# Side-Chain Chemistry at the Interface between a Minibinder and a YdhG-like Domain

## The binding site and the starting design

The target is a YdhG-like domain-containing protein from Mucilaginibacter. The site considered here poses a mixed chemical problem. Aromatic and aliphatic residues on its strands (Ile44, His55, Tyr66) offer surface for nonpolar packing, yet they sit beside polar groups such as His62 and Gln92, and lysines are scattered around them. A binder therefore has to cover greasy surface, satisfy polar groups and answer positive charge, all within a small footprint.

Target sequence: MRTPKNVEEYYSWFPQEAQDAMDDVKRTIYEVMPDAEESISYAIPTYKYKGLLAHFAAYEKHIGLYPGSEAIVVFAEDIAANKFKSAKGSIQFPLNKPMPLDLVRKIVEYRLQENLKAPKKSK

The binder is a 69-residue minibinder made of three helices, with a short loop at its N-terminus.

Starting design: QFFSFEEYMIIAQIELEYIIDRRNDKEAKFKIKQYKKIVKKSKLKGEEKELKKQFKEYLEKLERKLNQQ

Predicted starting complex, target first:
Amino acid sequence: MRTPKNVEEYYSWFPQEAQDAMDDVKRTIYEVMPDAEESISYAIPTYKYKGLLAHFAAYEKHIGLYPGSEAIVVFAEDIAANKFKSAKGSIQFPLNKPMPLDLVRKIVEYRLQENLKAPKKSK
Amino acid sequence: QFFSFEEYMIIAQIELEYIIDRRNDKEAKFKIKQYKKIVKKSKLKGEEKELKKQFKEYLEKLERKLNQQ
């Protein structure tokens, strides 16, 4: 598996449609927390502020969002209502539909609030 | 819209990091064993064979780290 040096390199591996979708998600993360720290973890774009906010990745037909397993549980009804596929800790957003930015915003806001009220145990 | 082997690797790594950060060694060891079984049973072709090797090495590294604690 390739590990990009940064998010810019990661983006360059994908078609424009996927880059635009990832930019929509990234912009929404920064609207919630402008001081989010950007990095590469697990070979994918990663955003943190006093803890994980989310990772995301592009695949052939979808964007994966990885906001931690607790967020998947909290937003399970919204995920089901939109018929998004999910697994423990992940949600898939099809590229052939608009990115669900209101849901992304709610998820990232939830992560931010959880990070703000719980001190980091490690690192 | 299937979860590819690569996507499952990413999901598994994130899950294991979470468990290890909470210092729940028993749960982490259990999950490592489960993922090793999935990897052993997986039938992969082409570039996914290299991903399988990388993921197996990752799981073994984590297991060694936990056994040193």

Helix 1 of the binder supplies most of the contacts. The loop before it places Phe3 against the target's Ser86, Ala87 and Gln92, and helix 3 reaches the target's first residue, Met1. Structures and outcomes alike are computed, not measured: the effect of each replacement is judged from how favorably a structure prediction model rates the resulting interface. Each mutant is compared with the baseline, meaning the best design found up to that point.

## Around His62, Gln92 and Ile44

The first mutant carries two replacements, Gln1 to Val and Glu7 to Arg. In the baseline, Gln1 lies in the loop and has no lasting contact with the target. Glu7, on helix 1, packs against the target's Tyr59 and Tyr66 and hydrogen-bonds to His62, Tyr66 and Gln92. Predicted binding is reduced, and the baseline stands. The model does not settle on a reliable placement for either new side chain. Exchanging a negative charge for a positive one at position 7 probably costs some of the polar contacts, although the pair of changes is not separated here.

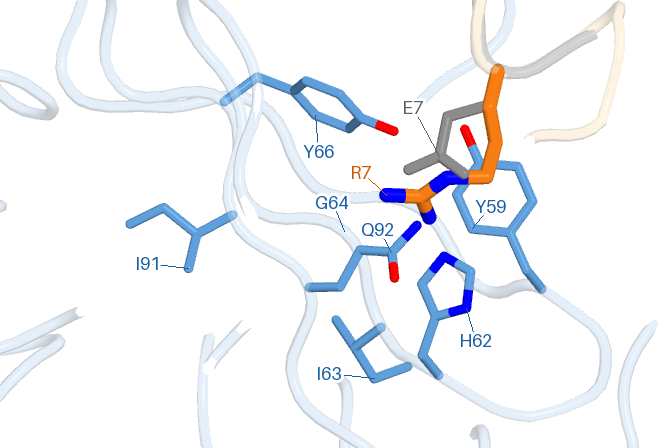
Close-up of Glu7 to Arg near target residues Tyr59, His62, Tyr66 and Gln92, with the old side chain in gray, the new one in orange and the target's residues in blue; the mutant is laid onto the earlier design's pose. These views use one predicted model apiece and draw its polar contacts as dashes; the text counts only contacts that most of the models share.

The next mutant has a single replacement, Ile10 to Ala, one helical turn or so further along. Ile10 packs against the target's Ile44, one nonpolar side chain on another. The calculation disfavors the change, so Ile10 stays. No trustworthy pose emerges for Ala10, but the likely reason is simple: alanine is much smaller and offers less nonpolar surface to Ile44.

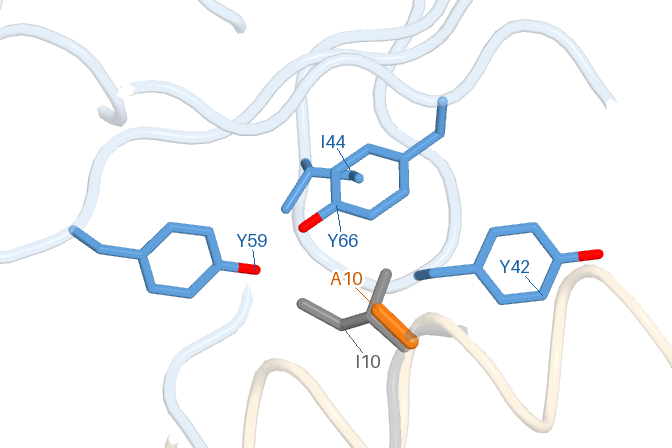
Close-up of Ile10 to Ala near target residues Tyr42, Ile44, Tyr59 and Tyr66, with the mutant laid onto the earlier design's pose.

## Tyr42, Met1 and Lys88

Here Gln13 to Tyr is combined with Leu51 to Arg. Gln13, on helix 1, packs against the target's Tyr42, while Leu51, on helix 3, packs against Met1. Predicted binding is essentially unchanged, and neither replacement is carried forward. Tyr13 still packs against Tyr42 and Arg51 still packs against Met1, which the binder's Met9 now touches as well. In exchange, Glu7 loses its hydrogen bond to Tyr66 and Glu15 its packing on Lys88. The two replacements are perhaps tolerated because both new side chains are long enough to keep the old contacts.

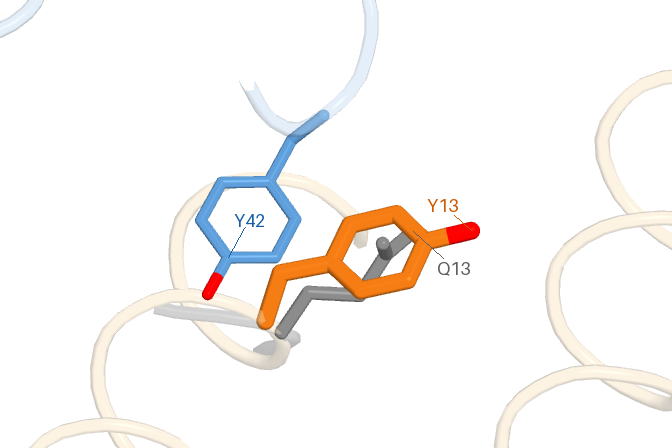
Close-up of Gln13 to Tyr beside the target's Tyr42.

Another double mutant joins Glu15 to Met with Leu51 to Phe. Glu15 packs against the target's Lys88 and forms a salt bridge with it; Leu51 has the same contact with Met1 as before. This mutant is predicted to bind worse, and the baseline is kept. Neither Met15 nor Phe51 is placed with confidence. Methionine has no charge to pair with Lys88, which may explain part of the loss, but the share due to Phe51 is unknown.

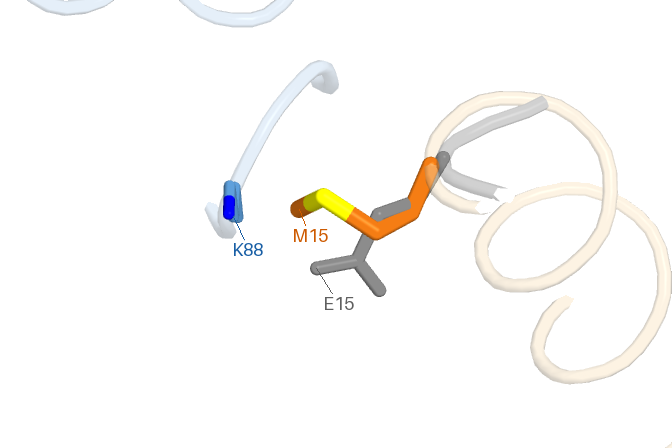
Close-up of Glu15 to Met beside the target's Lys88, with the mutant laid onto the earlier design's pose.

## The N-terminal loop and the start of helix 1

Attention now moves to the loop, with Phe2 to Gly as the only replacement. Phe2 is a large aromatic residue that makes only marginal contact with the target's Gln92. Predicted binding is improved, and Gly2 becomes part of the baseline. The backbone of Gly2 now hydrogen-bonds to Gln92, and neighboring Phe3 extends its packing to Lys85, while Glu7 gives up its hydrogen bond to Tyr66. A plausible reading is that removing a bulky, poorly used side chain lets the loop sit closer to the target.

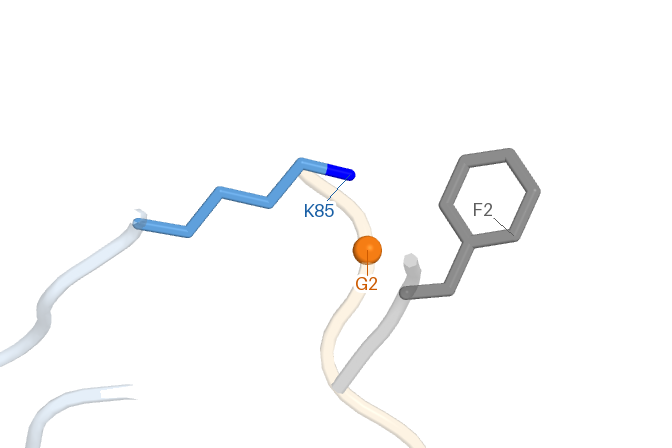
Close-up of Phe2 to Gly, with the target's Lys85 drawn.

In the new baseline, Glu7 packs against the target's Tyr59 and hydrogen-bonds to His62 and Gln92. The mutant tested on it replaces Glu7 to Leu and nothing else. The predicted effect is strongly negative, and Glu7 is retained. Leu7 has no dependable pose. Because this replacement stands alone, the loss can be assigned to position 7: leucine can still offer nonpolar surface, but it cannot hydrogen-bond through its side chain.

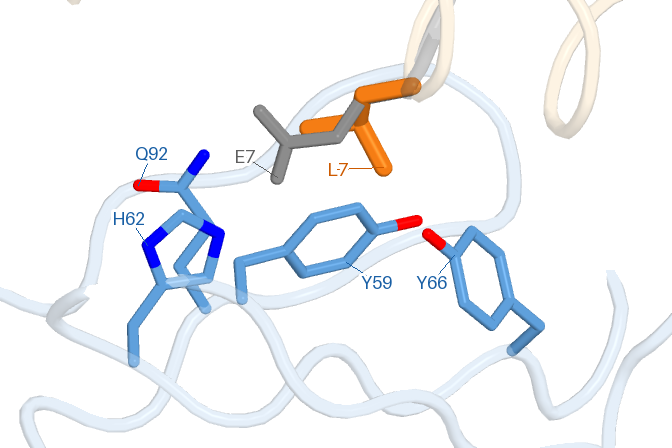
Close-up of Glu7 to Leu near target residues Tyr59, His62, Tyr66 and Gln92, with the mutant laid onto the earlier design's pose.

## Tyr42, Met1 and the loop beyond Lys85

Gln13 to Tyr returns, this time paired with Gln54 to Glu. Gln13 packs against the target's Tyr42, and the side chain of Gln54, on helix 3, hydrogen-bonds to the backbone of Met1. The pair is predicted to be advantageous, and both replacements enter the baseline. Tyr13 packs against Met1 as well as Tyr42, and Glu54 preserves the hydrogen bond to the Met1 backbone. Elsewhere, Ile11 gains packing on Gly89 and Glu17 a hydrogen bond to Tyr42. The larger aromatic side chain at position 13 may help, but nothing here isolates it from the new negative charge at position 54.

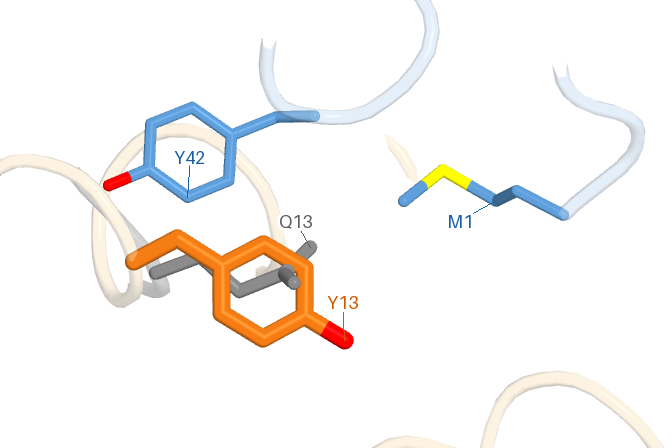
Close-up of Gln13 to Tyr near target residues Met1 and Tyr42.

Two nonpolar positions change together in the following mutant: Phe3 to His and Ile14 to Val. Phe3 packs against the target's Lys85, Ser86, Ala87, Ser90 and Gln92; Ile14, on helix 1, packs against Tyr42, His55 and Tyr66. Predicted binding falls sharply, and the baseline is unaltered. His3 holds on to only Ser86 and Ala87, and Val14 to only His55. Both new side chains are smaller, and histidine is also more polar, so lost nonpolar packing is the likely cause, though it cannot be divided between the two positions.

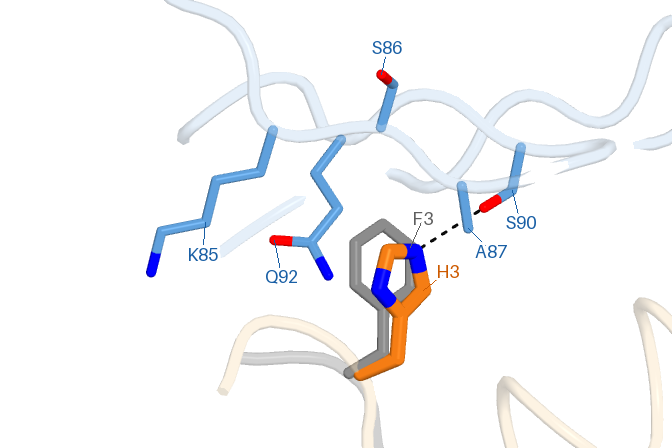
Close-up of Phe3 to His near target residues Lys85, Ser86, Ala87, Ser90 and Gln92.

## The acidic positions of helix 1 and helix 3

Two glutamates on helix 1 are replaced at once, Glu7 to Lys and Glu17 to Leu. Glu7 has its packing on the target's Tyr59 and its hydrogen bonds to His62 and Gln92; Glu17 hydrogen-bonds to Tyr42. The combination is predicted to be severely damaging and is dropped. The model gives no reliable position for either new residue. The mutant loses two negative charges and gains a positive one near a target site that already contains several lysines, which probably weighs against it.

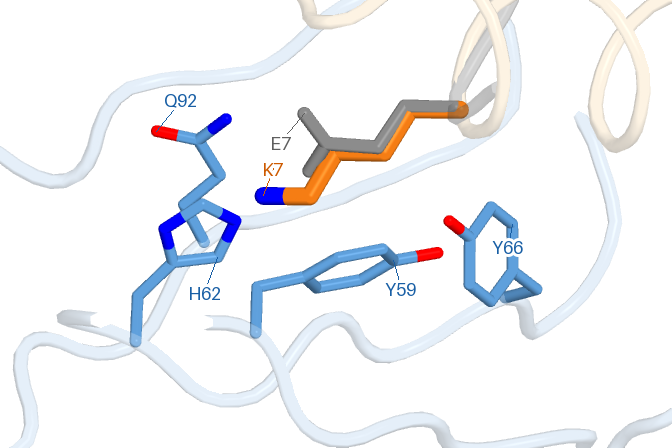
Close-up of Glu7 to Lys near target residues Tyr59, His62, Tyr66 and Gln92, with the mutant laid onto the earlier design's pose.

Next, tyrosine is placed at both ends of the interface: Phe3 to Tyr in the loop and Glu54 to Tyr on helix 3. Phe3 covers the same five target residues as before, from Lys85 to Gln92, and the side chain of Glu54 hydrogen-bonds to the backbone of Met1. The calculation strongly disfavors this mutant, and the baseline is kept. Neither tyrosine is confidently placed. Tyrosine adds a polar hydroxyl where Phe3 makes nonpolar contacts and removes the charge at position 54; either change could matter.

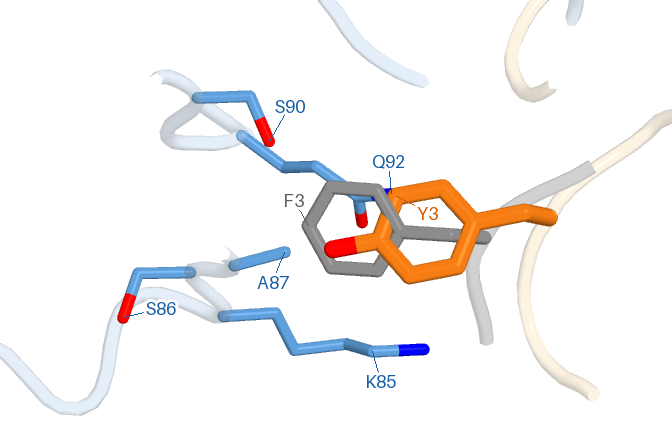
Close-up of Phe3 to Tyr near target residues Lys85, Ser86, Ala87, Ser90 and Gln92.

Glu6 to Lys is a lone replacement at the start of helix 1, where Glu6 packs against the target's Met1. Predicted binding is reduced, and Glu6 remains. Lys6 still packs against Met1, joined there by Met9 and Glu54, while Ile11 loses its contact with Gly89. These contacts alone do not account for the decline. The reversed charge, in a site with many lysines, is a possible cause.

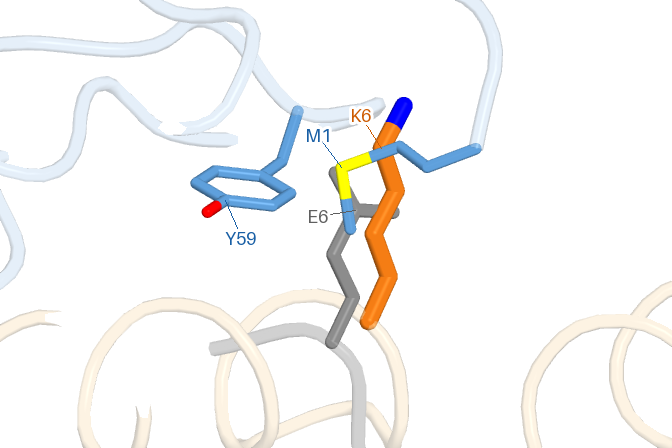
Close-up of Glu6 to Lys near target residues Met1 and Tyr59.

Glu7 to Leu now reappears alongside Lys31 to Gln. Glu7 has its usual contacts with Tyr59, His62 and Gln92, whereas Lys31, on helix 2, lies close to the target's Lys88, placing like charges near each other. The mutant is predicted to bind far worse than the baseline, which is unchanged. Neither new side chain has a dependable pose. Glu7 to Leu is already very costly alone, so removing the positive charge of Lys31 evidently does not compensate; what Gln31 does by itself remains open.

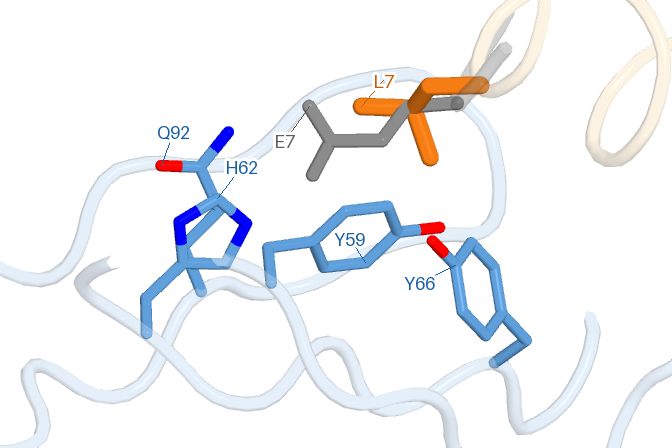
Close-up of Glu7 to Leu near target residues Tyr59, His62, Tyr66 and Gln92.

Position 54 is also revisited, with Glu54 to Tyr accompanied by Tyr8 to Phe. Tyr8, on helix 1, has only a glancing contact with the target's Ala87, while Glu54 hydrogen-bonds through its side chain to the Met1 backbone. The predicted effect is again strongly negative, and neither change is adopted. Tyr54 packs against Met1 instead of hydrogen-bonding to it, Phe8 has no lasting contact, and both Glu6 packing on Met1 and Ile11 packing on Gly89 disappear. The lost hydrogen bond is a reasonable suspect, but the double replacement leaves the question unsettled.

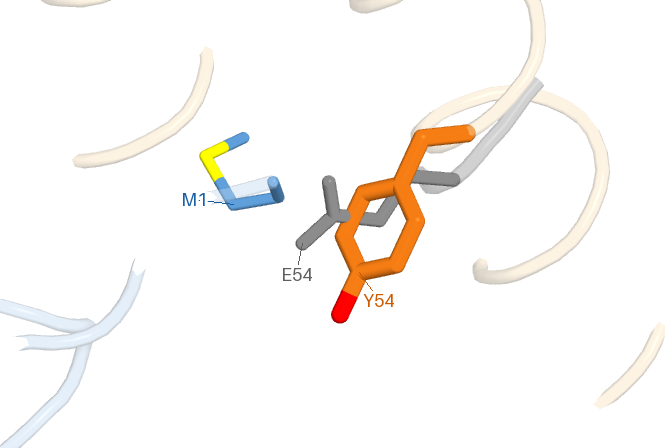
Close-up of Glu54 to Tyr beside the target's Met1.

## From Glu70 to Gly89 along helix 1

Farther down helix 1, Tyr18 to Val is tested alone. Tyr18 hydrogen-bonds to the target's Glu70. Predicted binding is about the same, so the baseline keeps its tyrosine. Val18 makes no steady contact, but the binder's Arg22 now forms a salt bridge with Glu70. This new charge pairing may make up for the lost hydrogen bond.

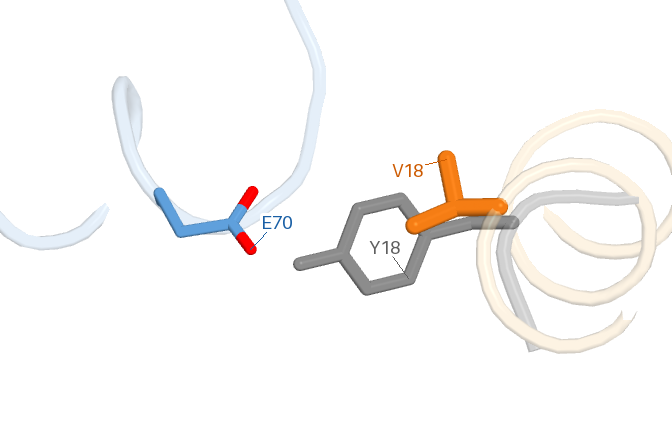
Close-up of Tyr18 to Val beside the target's Glu70.

A subtler replacement is Ile11 to Leu, which exchanges one aliphatic side chain for another with the same number of atoms. Ile11 packs against the target's Tyr66, Gly89 and Ser90. The mutant is predicted to bind worse, and Ile11 stays for now. Leu11 packs against the same three residues, so the contacts offer no explanation.

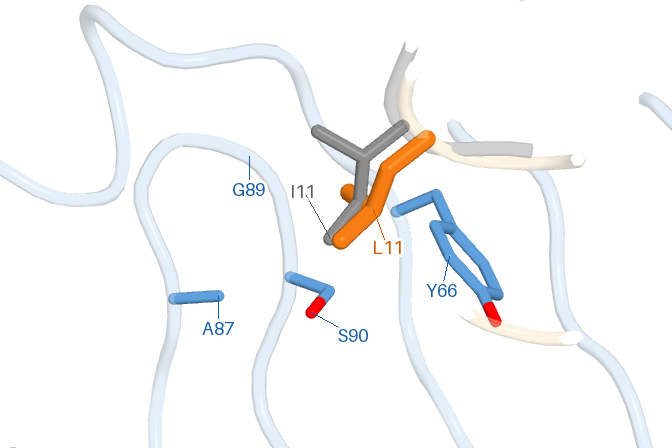
Close-up of Ile11 to Leu near target residues Tyr66, Ala87, Gly89 and Ser90.

Glu7 to Pro and Met9 to Ile are then introduced together. Glu7 packs against Tyr59 and hydrogen-bonds to His62 and Gln92; Met9 only grazes the target's Met1. Predicted binding is greatly reduced, and the baseline persists. Neither replacement is placed reliably. Proline has no polar group in its side chain to stand in for the carboxylate of Glu7, a likely contributor, while the part played by Ile9 is unresolved.

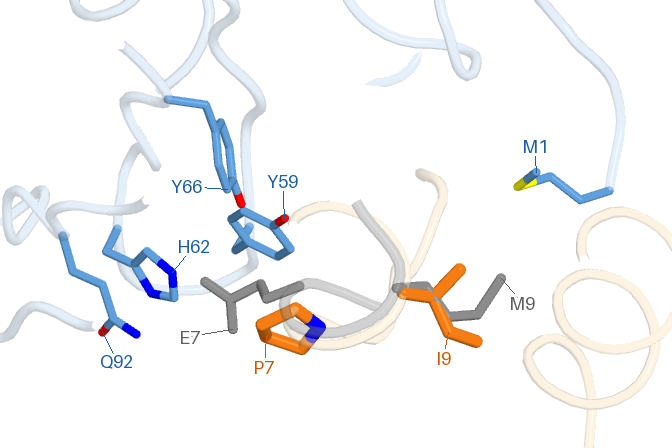
Close-up of Glu7 to Pro and Met9 to Ile near target residues Met1, Tyr59, His62, Tyr66 and Gln92.

Glu17 to Ser tests the hydrogen bond between helix 1 and the target's Tyr42 by itself. The calculation disfavors the replacement, and Glu17 is kept. Yet Ser17 both hydrogen-bonds to Tyr42 and packs against it, and Glu54 gains packing on Met1, while Ile11 loses Gly89. Since the Tyr42 hydrogen bond survives, the missing negative charge is a more likely reason for the loss.

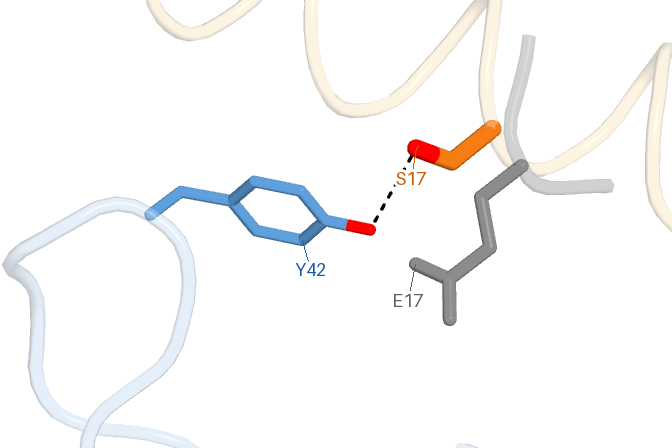
Close-up of Glu17 to Ser beside the target's Tyr42.

One further mutant trims two aliphatic residues on helix 1, Ile11 to Ala and Ile14 to Val. Ile11 packs against Tyr66, Gly89 and Ser90, and Ile14 against Tyr42, His55 and Tyr66. Predicted binding is improved, and both replacements join the baseline. Ala11 touches only Gly89 and Val14 only His55, but Met9 now packs against Met1, and the side chain of Arg22 hydrogen-bonds to the backbone of Lys50. Smaller side chains may relieve crowding and allow these outlying contacts; the benefit belongs to the pair, not to either change alone.

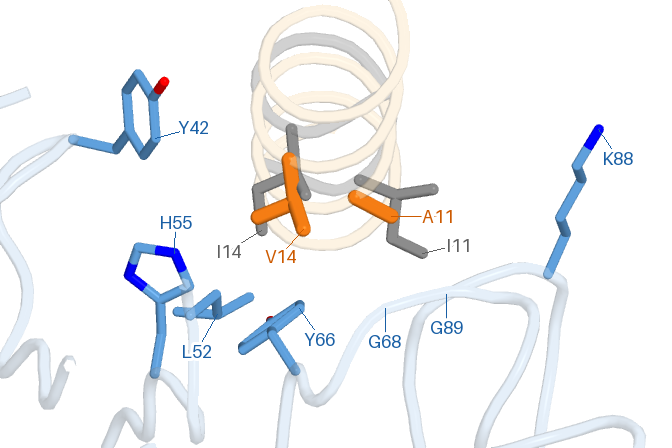
Close-up of Ile14 to Val and Ile11 to Ala near target residues Tyr42, His55, Tyr66 and Gly89.

## The complete interface

This last baseline is the best design overall. It differs from the starting design by Phe2 to Gly, Ile11 to Ala, Gln13 to Tyr, Ile14 to Val and Gln54 to Glu, and it is predicted to bind far better.

Final design: QGFSFEEYMIAAYVELEYIIDRRNDKEAKFKIKQYKKIVKKSKLKGEEKELKKEFKEYLEKLERKLNQQ

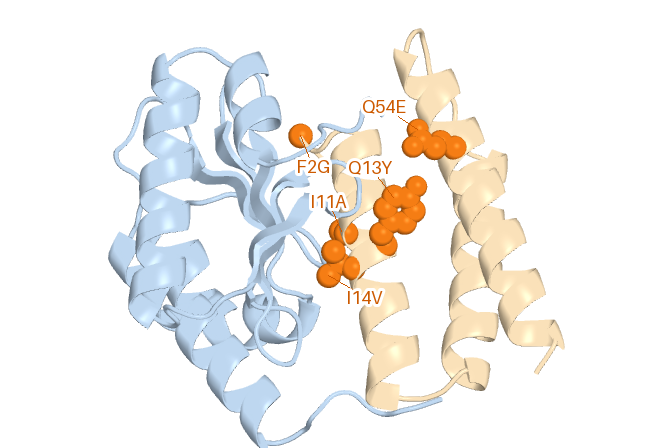
The whole final complex, with the target in pale blue, the binder in pale orange and the side chains that differ from the starting design shown as orange spheres.

In its confidently modelled interface, Glu15 pairs with the target's Lys88, Glu17 with Lys48, Asp21 with Lys120 and Asp25 with Lys123. Arg22 hydrogen-bonds to the backbone of Lys50 and Ala118.

## What this target wants from a binder

The predictions favor, above all, a glutamate at position 7, facing Tyr59, His62 and Gln92. Leucine alone is very costly there, and arginine, lysine and proline each appear only in mutants that fare worse. A polar, acidic side chain seems to be needed, not merely one that fills space.

In the loop, a small residue at position 2 is favored, with its backbone hydrogen-bonded to Gln92. Phenylalanine is the best-supported choice at position 3, although histidine and tyrosine were tried there only alongside other changes. Ile10 should keep its nonpolar bulk against Ile44. Positions 11 and 14 are different: alanine and valine are favored there as a pair, while leucine at 11 is disfavored. More nonpolar bulk is therefore not always better on this face.

Tyrosine at position 13 suits Tyr42, but its benefit appears only together with glutamate at 54, and with arginine at 51 the outcome is unchanged. Glutamate at 54 can hydrogen-bond to the Met1 backbone; tyrosine in its place accompanies large predicted losses, both times with a second replacement. Position 18 is more forgiving, since valine is tolerated.

Finally, the lysines around the site favor acidic side chains on the binder. Replacing Glu6 with lysine or Glu17 with serine is unfavorable in each case, and the loss of Glu15 may be too. The safest course by these predictions is to preserve the negative charges, avoid adding positive ones beside the target's lysines, and keep bulky nonpolar groups only where they find a matching surface.